Substitutions in a minibinder against ribonuclease P protein

The target was the ribonuclease P protein component from Actinomycetota.

Target sequence: MPVKPRTRAGSGRTLIGSSDISRVLREGSRRTGRVLVVYAFPSGRTTRAGYASPRSIGGAVARNRVRRLMREAWRAVQGSVREGFDVMIVGRPEVRGASLDEVATDLERLLEEAGVTA

Starting binder: NDLDRRLDKIIALANELAKYLAFFKSSDGIVSQIRSLYRLIIELAKEFKAVDKSGDESEEEKRERKEDILEIMVDLLEDMIDGFRELIERQ

Here is the predicted structure of the unmutated complex.
């Protein structure tokens, strides 16, 4: 299977269409962790994720690092992820100094609490 | 209040950036992507304003959701800017 191209802001955000993101933020469950906030909505289709960095004083470089970190964390937990969800992952300010392990651990727990993982 | 002021700034910047689309070929795929980002920013602005209508959320929960929406909108605005940078580099 060919690998689908990824966008600069992360592949999950382009797979969540404009109306899908708004519905996730309006109707999805919101769960707050140590470094992340996760919104999850039962969409009934292939599970997709979008990412947003926290507002930071560091600018584009720091925000891009955080987006990559969140994307890598999603990739690390995807094996446990159930189908049928739209997920929006928002970094809290505390994510700026976090390691990949810290972000992935927080993400996995929040997804489990939201019923997104088995 | 401060969140509304931030929203207005984001919308104003998005509107200003969107005016520059007139200088590029409408058939360009990057132009199409930038237009899609703009539409999403405007949709999220509507979602931001709709947060206040929630009957089941506390004022703190509403503020937190509004902040989340603003952070997403800023990321989309940066993606618009990156798209224009690419268009300019291809000229």
């Amino acid at each position: 299977m060919p690998v689908k191209p990824r966008t600069r802001a992360g592949s999950g955000r382009t797979l969540i269409g404009s109306s899908d993101i708004s519905r996730v933020l309006r109707e999805g469950s919101r769960r707050t962790g140590r470094v992340l906030v996760v919104y999850a909505f039962p969409s009934g289709r292939t599970t997709r994720a979008g990412y947003a960095s926290p507002r930071s004083i560091g600018g584009a470089v720091a925000r891009n690092r955080v987006r990559r970190l969140m994307r890598e964390a999603w990739r690390a937990v995807q094996g446990s992820v159930r189908e049928g969800f739209d997920v929006m992952i928002v970094g809290r300010p505390e994510v700026r100094g976090a390691s990949l392990d810290e972000v992935a651990t927080d993400l996995e727990r929040l997804l489990e609490e939201a019923g997104v993982t088995a | 209040n401060d969140l509304d002021r931030r929203l207005d700034k984001i919308i104003a910047l998005a509107n200003e950036l969107a005016k520059y689309l007139a200088f590029f070929k409408s058939s360009d795929g990057i132009v199409s992507q930038i237009r899609s980002l703009y539409r999403l920013i405007i949709e999220l602005a509507k979602e931001f304003k709709a947060v206040d209508k929630s009957g089941d959320e506390s004022e703190e929960e509403k503020r937190e959701r509004k902040e989340d929406i603003l952070e997403i909108m800023v990321d989309l605005l940066e993606d618009m800017i990156d798209g224009f940078r690419e268009l300019i580099e291809r000229q």

All structures and outcomes were computed, and none was measured in an assay.

The E43→D variant of the binder lost predicted affinity. E43, in helix 2, had lain against target S19 and S22 and hydrogen-bonded to S22. Aspartate, one methylene shorter, only grazed S22, and the binder shifted. The starting design remained the incumbent.

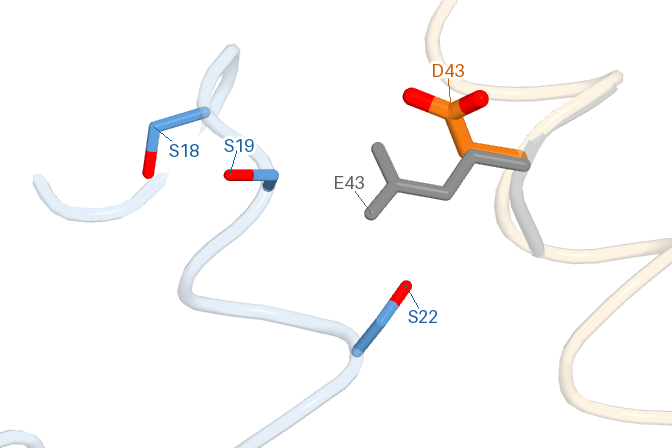
E43→D near target S18, S19 and S22, with the old side chain gray, the new one orange and target residues blue. Dashes in these pictures mark polar contacts in a single prediction; some don't hold up in repeat predictions, and the text doesn't count them.

Relative to the incumbent, R65→I + D75→Y strongly disfavored predicted complex formation. In helix 3, R65 had hydrogen-bonded to the backbone of target L25, while D75 had paired with target R63 and R67. Neither replacement could make those bonds, and no reliable binding arrangement emerged. Their separate effects were unresolved.

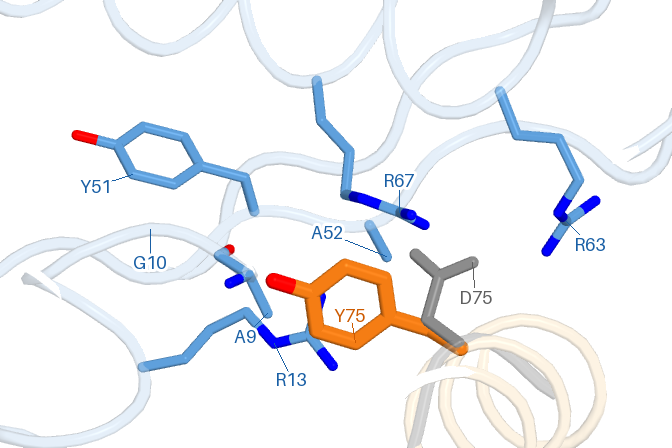
D75→Y laid onto the earlier design's pose, near target A52, R63 and R67.

Against the target, the D75→L + L76→Q form was predicted to perform far worse. L75 still touched target A52 but lacked the aspartate's salt bridges and its hydrogen bonds to target S53, and the binder moved. Position 76 made no persistent contact either way, though glutamine may have disturbed the binder's own packing.

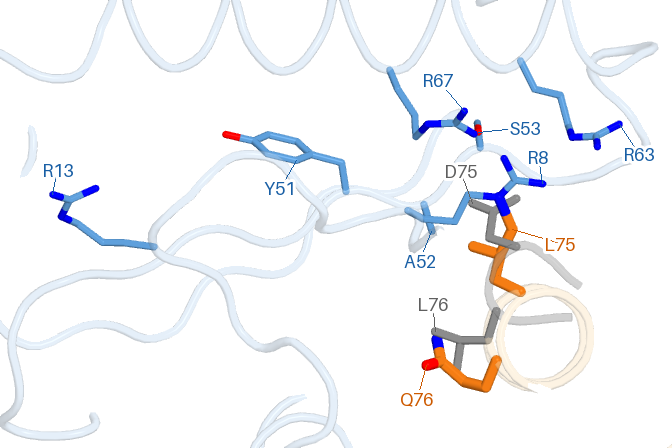
D75→L + L76→Q near target A52, S53, R63 and R67.

The L44→I variant lost modelled affinity. L44, in helix 2, had brushed target I21, S22 and L25. Isoleucine settled against I21, but binder E43 stopped packing against target S22. Branching close to the backbone may have fitted this surface less well.

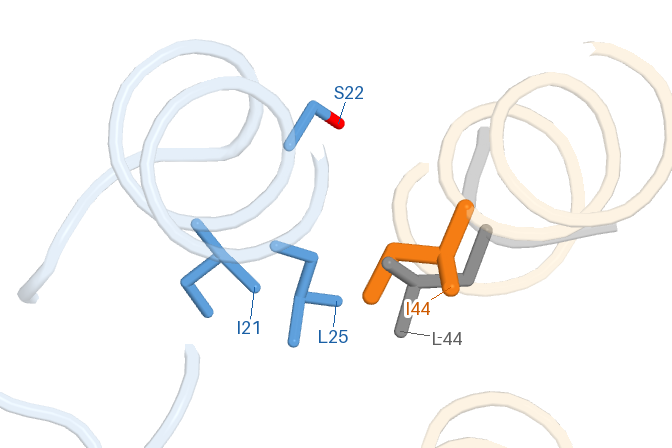
L44→I near target I21, S22 and L25.

R6→E + L40→R left predicted complex formation about unchanged and was not retained. In helix 1, E6 replaced a like-charge encounter with target R55 by a salt bridge. In helix 2, R40 lay along target G17, S18 and S19, whereas leucine had touched S18 and I21. The improved charge pairing brought no net benefit in this combination.

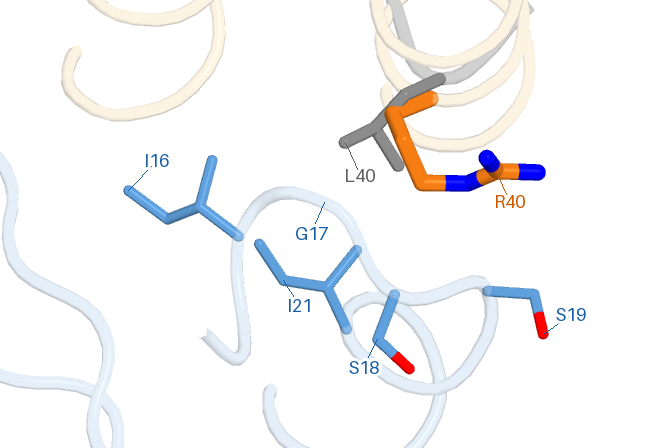
L40→R near target G17, S18, S19 and I21.

The D75→T form was predicted to outperform the incumbent and replaced it. Threonine gave up the salt bridges to target R63 and R67 and only skimmed target Y51, A52 and S53, while binder I72 gained packing against target V90. The lost bonds did not explain a gain; possibly a small neutral residue cost less to bury and let helix 3 seat better.

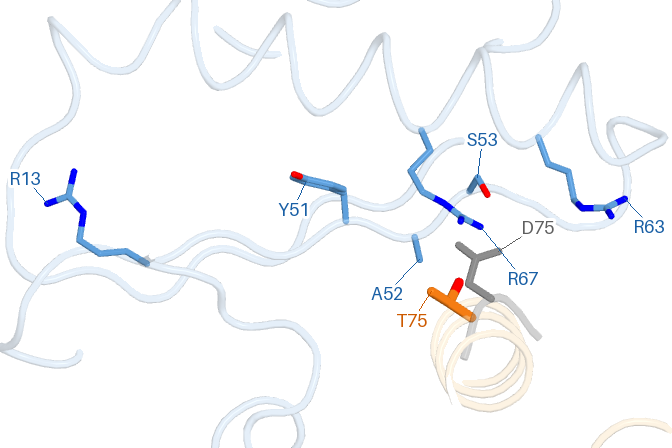
D75→T near target Y51, A52, S53, R63 and R67.

The E43→Y variant lost much of its predicted affinity. Tyrosine touched target S22 without the glutamate's hydrogen bond. Binder L44 also lost its packing against target I21 and S22, as did binder E47 against target R26, suggesting that the ring disrupted the fit of helix 2.

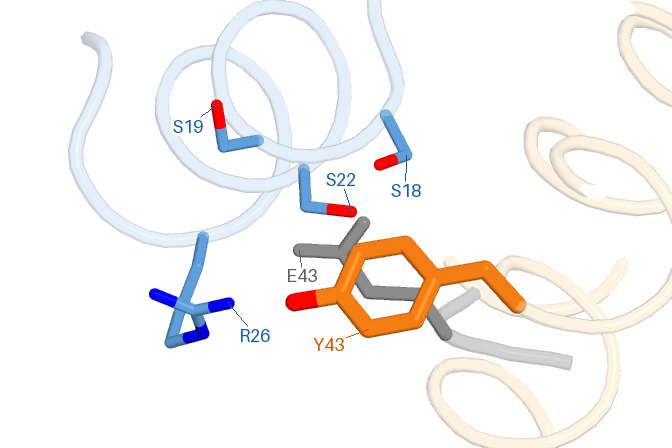
E43→Y near target S18, S19, S22 and R26.

R65→F strongly disfavored modelled complex formation. Phenylalanine rested on target L25 and Y39 but could not reproduce the arginine's hydrogen bond to the L25 backbone. Added hydrophobic contact apparently did not compensate for removing a long, polar side chain.

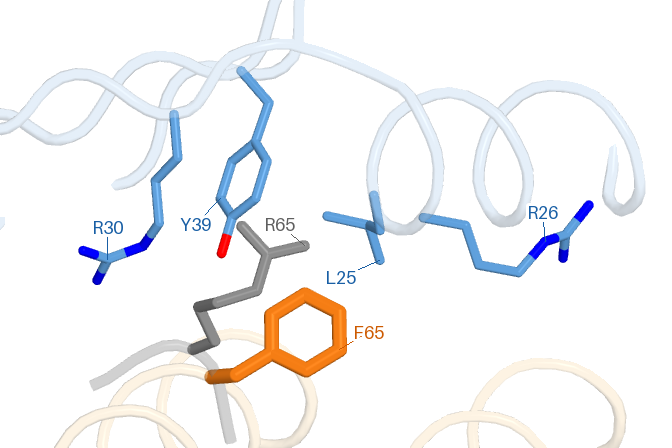
R65→F near target L25, R26, R30 and Y39.

The L44→D form was predicted to perform far worse than the incumbent. Leucine had packed against target I21 and S22, whereas the aspartate variant could not be docked with confidence. Burying a carboxylate beside the nonpolar I21 was probably costly.

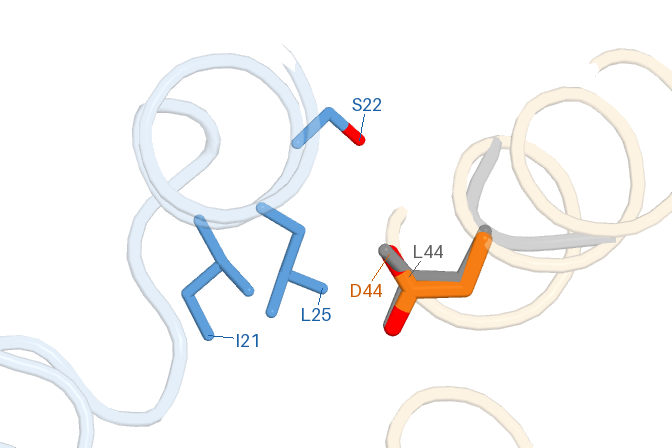
L44→D laid onto the earlier design's pose, near target I21, S22 and L25.

The L40→Q + D52→S variant gained predicted affinity and became the incumbent. In the preceding incumbent, L40 had touched only target G17; glutamine extended along G17, S18 and S19 and hydrogen-bonded to the S18 backbone. Binder S36 also gained a bond to the G17 backbone. Position 52, in helix 2, stayed clear of the target. An amide plausibly suited this loop's exposed backbone, but neither substitution was tested alone.

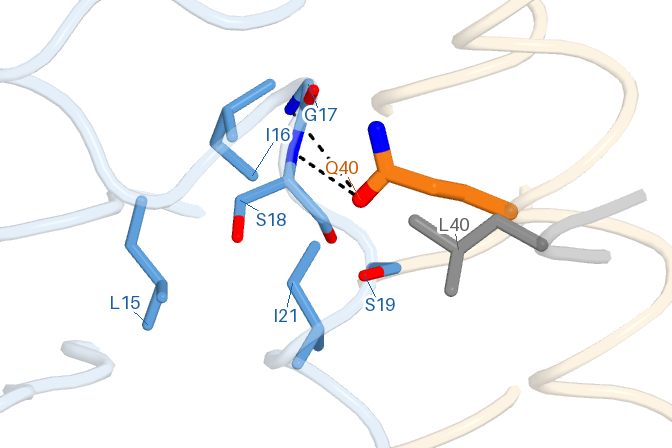
L40→Q near target G17, S18, S19 and I21.

Relative to the incumbent, S36→E + R65→Q strongly disfavored predicted complex formation. In helix 2, E36 hydrogen-bonded to the backbone of target S19 instead of G17. R65 had by then only brushed target L25, R26, R30 and Y39, and glutamine brushed just the latter two. These modest changes did not explain so large a loss.

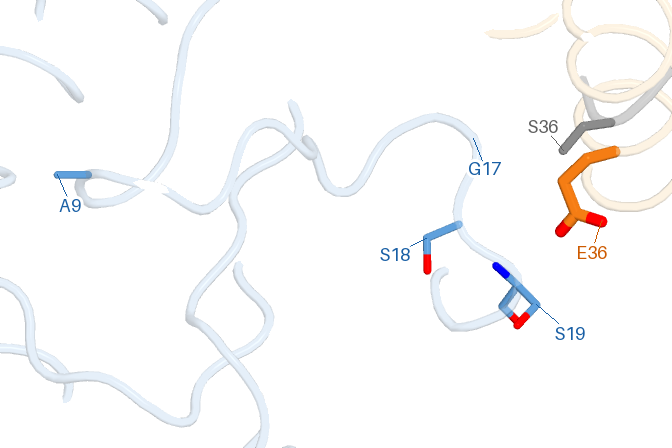
S36→E near target G17, S18 and S19.

The I72→T + E78→L form was predicted to perform far worse, with no dependable model of the complex. In helix 3, I72 had occupied a hydrophobic patch formed by target L25, A52, M88 and V90, and E78 had paired with target R63. The variant put a smaller, polar residue at the patch and removed that charge pair; either could have contributed.

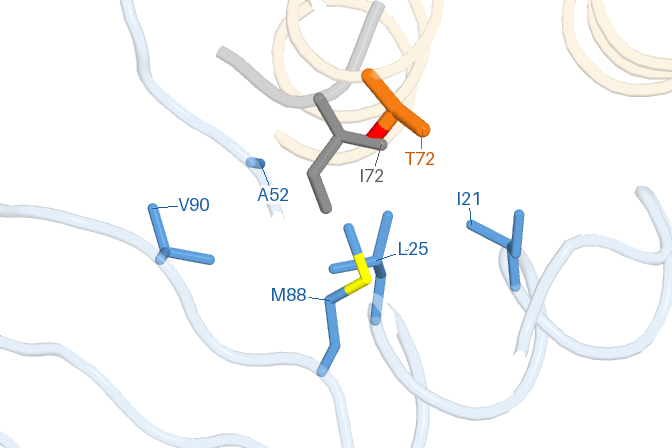
I72→T near target L25, A52, M88 and V90.

The E47→V variant suffered a large loss of predicted affinity. Valine, in helix 2, touched target S22 and R26 but could not keep the glutamate's salt bridge to R26. The binder shifted, and despite some new contacts, its I72 left target V90 and its T75 left target A52. The salt bridge may have held the binder in register.

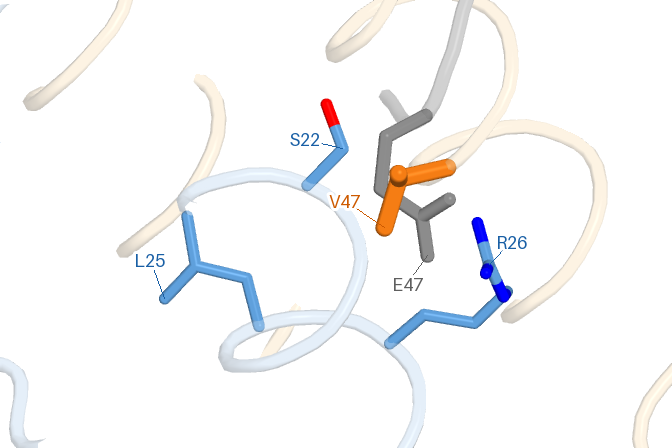
E47→V near target S22, L25 and R26.

E71→D favored predicted complex formation and was carried forward. Like the glutamate, this helix 3 aspartate packed against target P54 and hydrogen-bonded to the backbone of target R55, but it exchanged packing against R55 for a salt bridge. The shorter side chain probably placed its charge better.

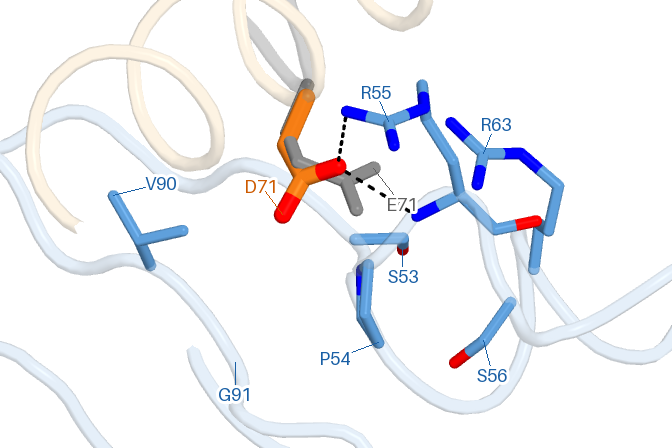
E71→D near target S53, P54 and R55.

The E78→N form was predicted to perform on a par with the incumbent and was not retained. Asparagine lost the salt bridge to target R63 and scarcely reached it, while binder D71 gained packing against target R55. This bridge therefore appeared dispensable, which hinted that I72→T had driven the earlier paired loss.

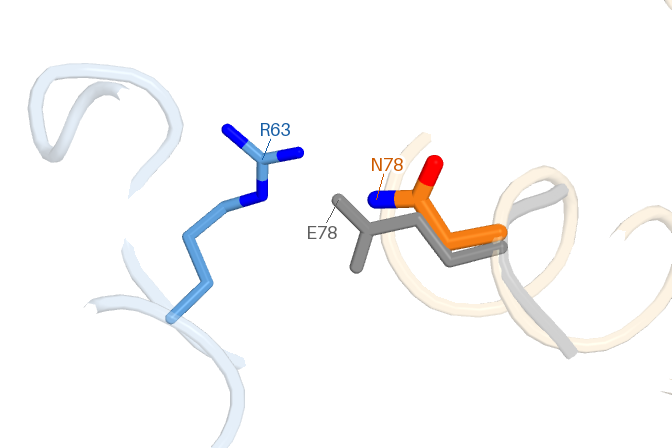
E78→N near target R63.

The I30→E variant kept its modelled affinity, and the incumbent stood. I30, in helix 2, had made no lasting contact, and glutamate only grazed target R6 and R8. Elsewhere, binder E67 lost a salt bridge to target R55. Mere proximity to arginines apparently added little.

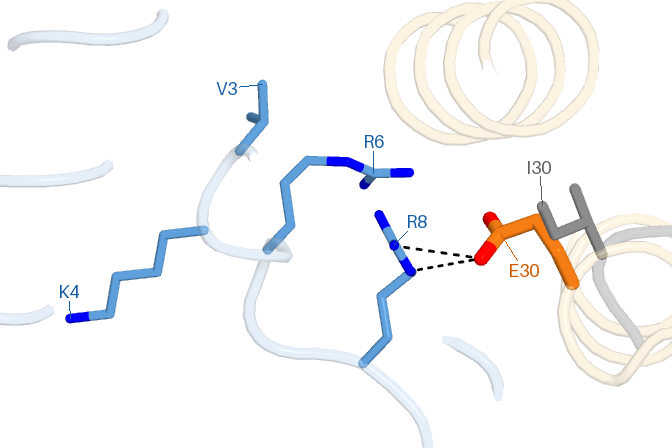
I30→E near target K4, R6 and R8.

G83→L left predicted complex formation essentially unaffected and was not adopted. Neither residue at this helix 3 position engaged the target consistently, and leucine's greater helix propensity brought no evident benefit.

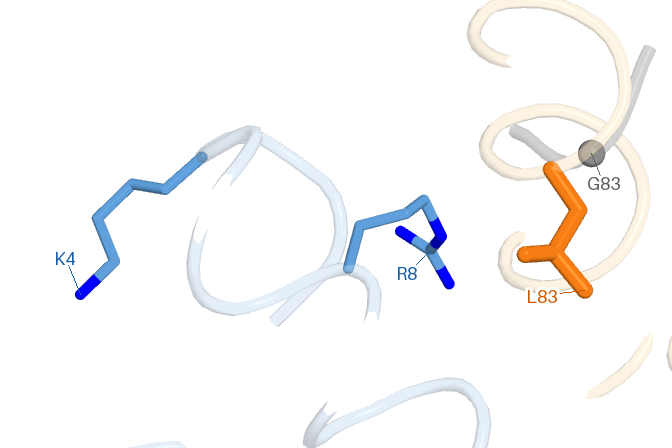
G83→L near target K4 and R8.

The Q33→I form was predicted to match the incumbent, which was kept. Q33, in helix 2, had no stable target contact, and isoleucine only brushed target V3, probably too lightly to matter.

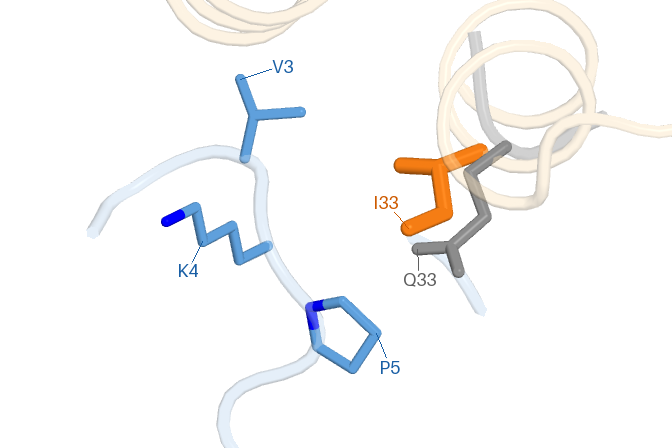
Q33→I near target V3, K4 and P5.

The L37→Y variant kept its predicted affinity and was not retained. In helix 2, tyrosine packed against target I16, which leucine had only skimmed, but the fuller contact brought no clear gain.

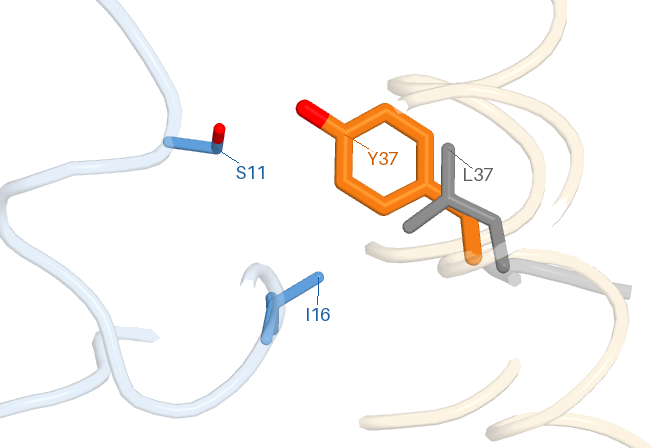
L37→Y near target S11 and I16.

The best design carried L40→Q + D52→S + E71→D + D75→T. Its interface was modelled with confidence, and it was predicted to bind far better than the starting design.

Final binder: NDLDRRLDKIIALANELAKYLAFFKSSDGIVSQIRSLYRQIIELAKEFKAVSKSGDESEEEKRERKEDILDIMVTLLEDMIDGFRELIERQ

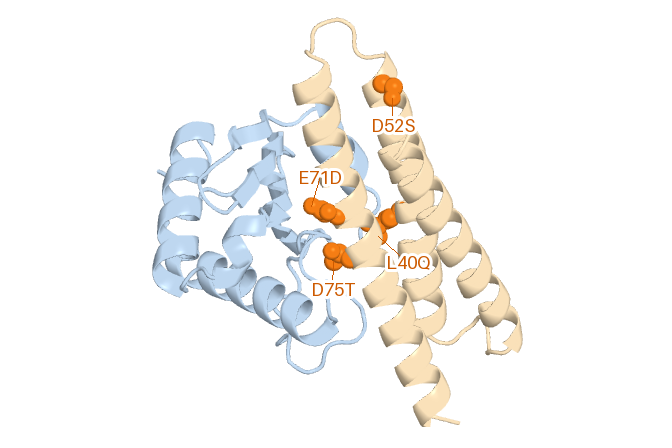
The final complex, with the target pale blue, the binder pale orange and side chains differing from the start as orange spheres.

Overall, the predictions favored a hydrophobic center bordered by well-placed polar groups, carried mainly by binder helices 2 and 3. Binder I72 covered target L25, A52, M88 and V90, although it was never substituted alone. Beside target I21, position 44 favored leucine over isoleucine and especially aspartate. Position 75 favored small, neutral threonine, which in the final model packed against target A52 and R67 and hydrogen-bonded to the S53 backbone. Glutamine at 40, adopted together with serine at 52, bonded to the backbone of target S18.

Around this center, the basic target was best matched by acidic residues of the appropriate length: glutamate at binder position 47 for target R26, aspartate at 71 for target R55, and glutamate at 43 near target S22. Binder E64 and D68 paired with target R30, and binder D79 with target R67, but these went untested. Not every salt bridge helped, since the predictions improved without those at position 75 and tolerated losing that at 78. They argued against aromatic residues at 43 or 65, against removing the charge at 47, and for keeping R65, as every variant lacking it fared far worse. Substitutions at the peripheral positions 30, 33, 37 and 83 offered no predicted advantage.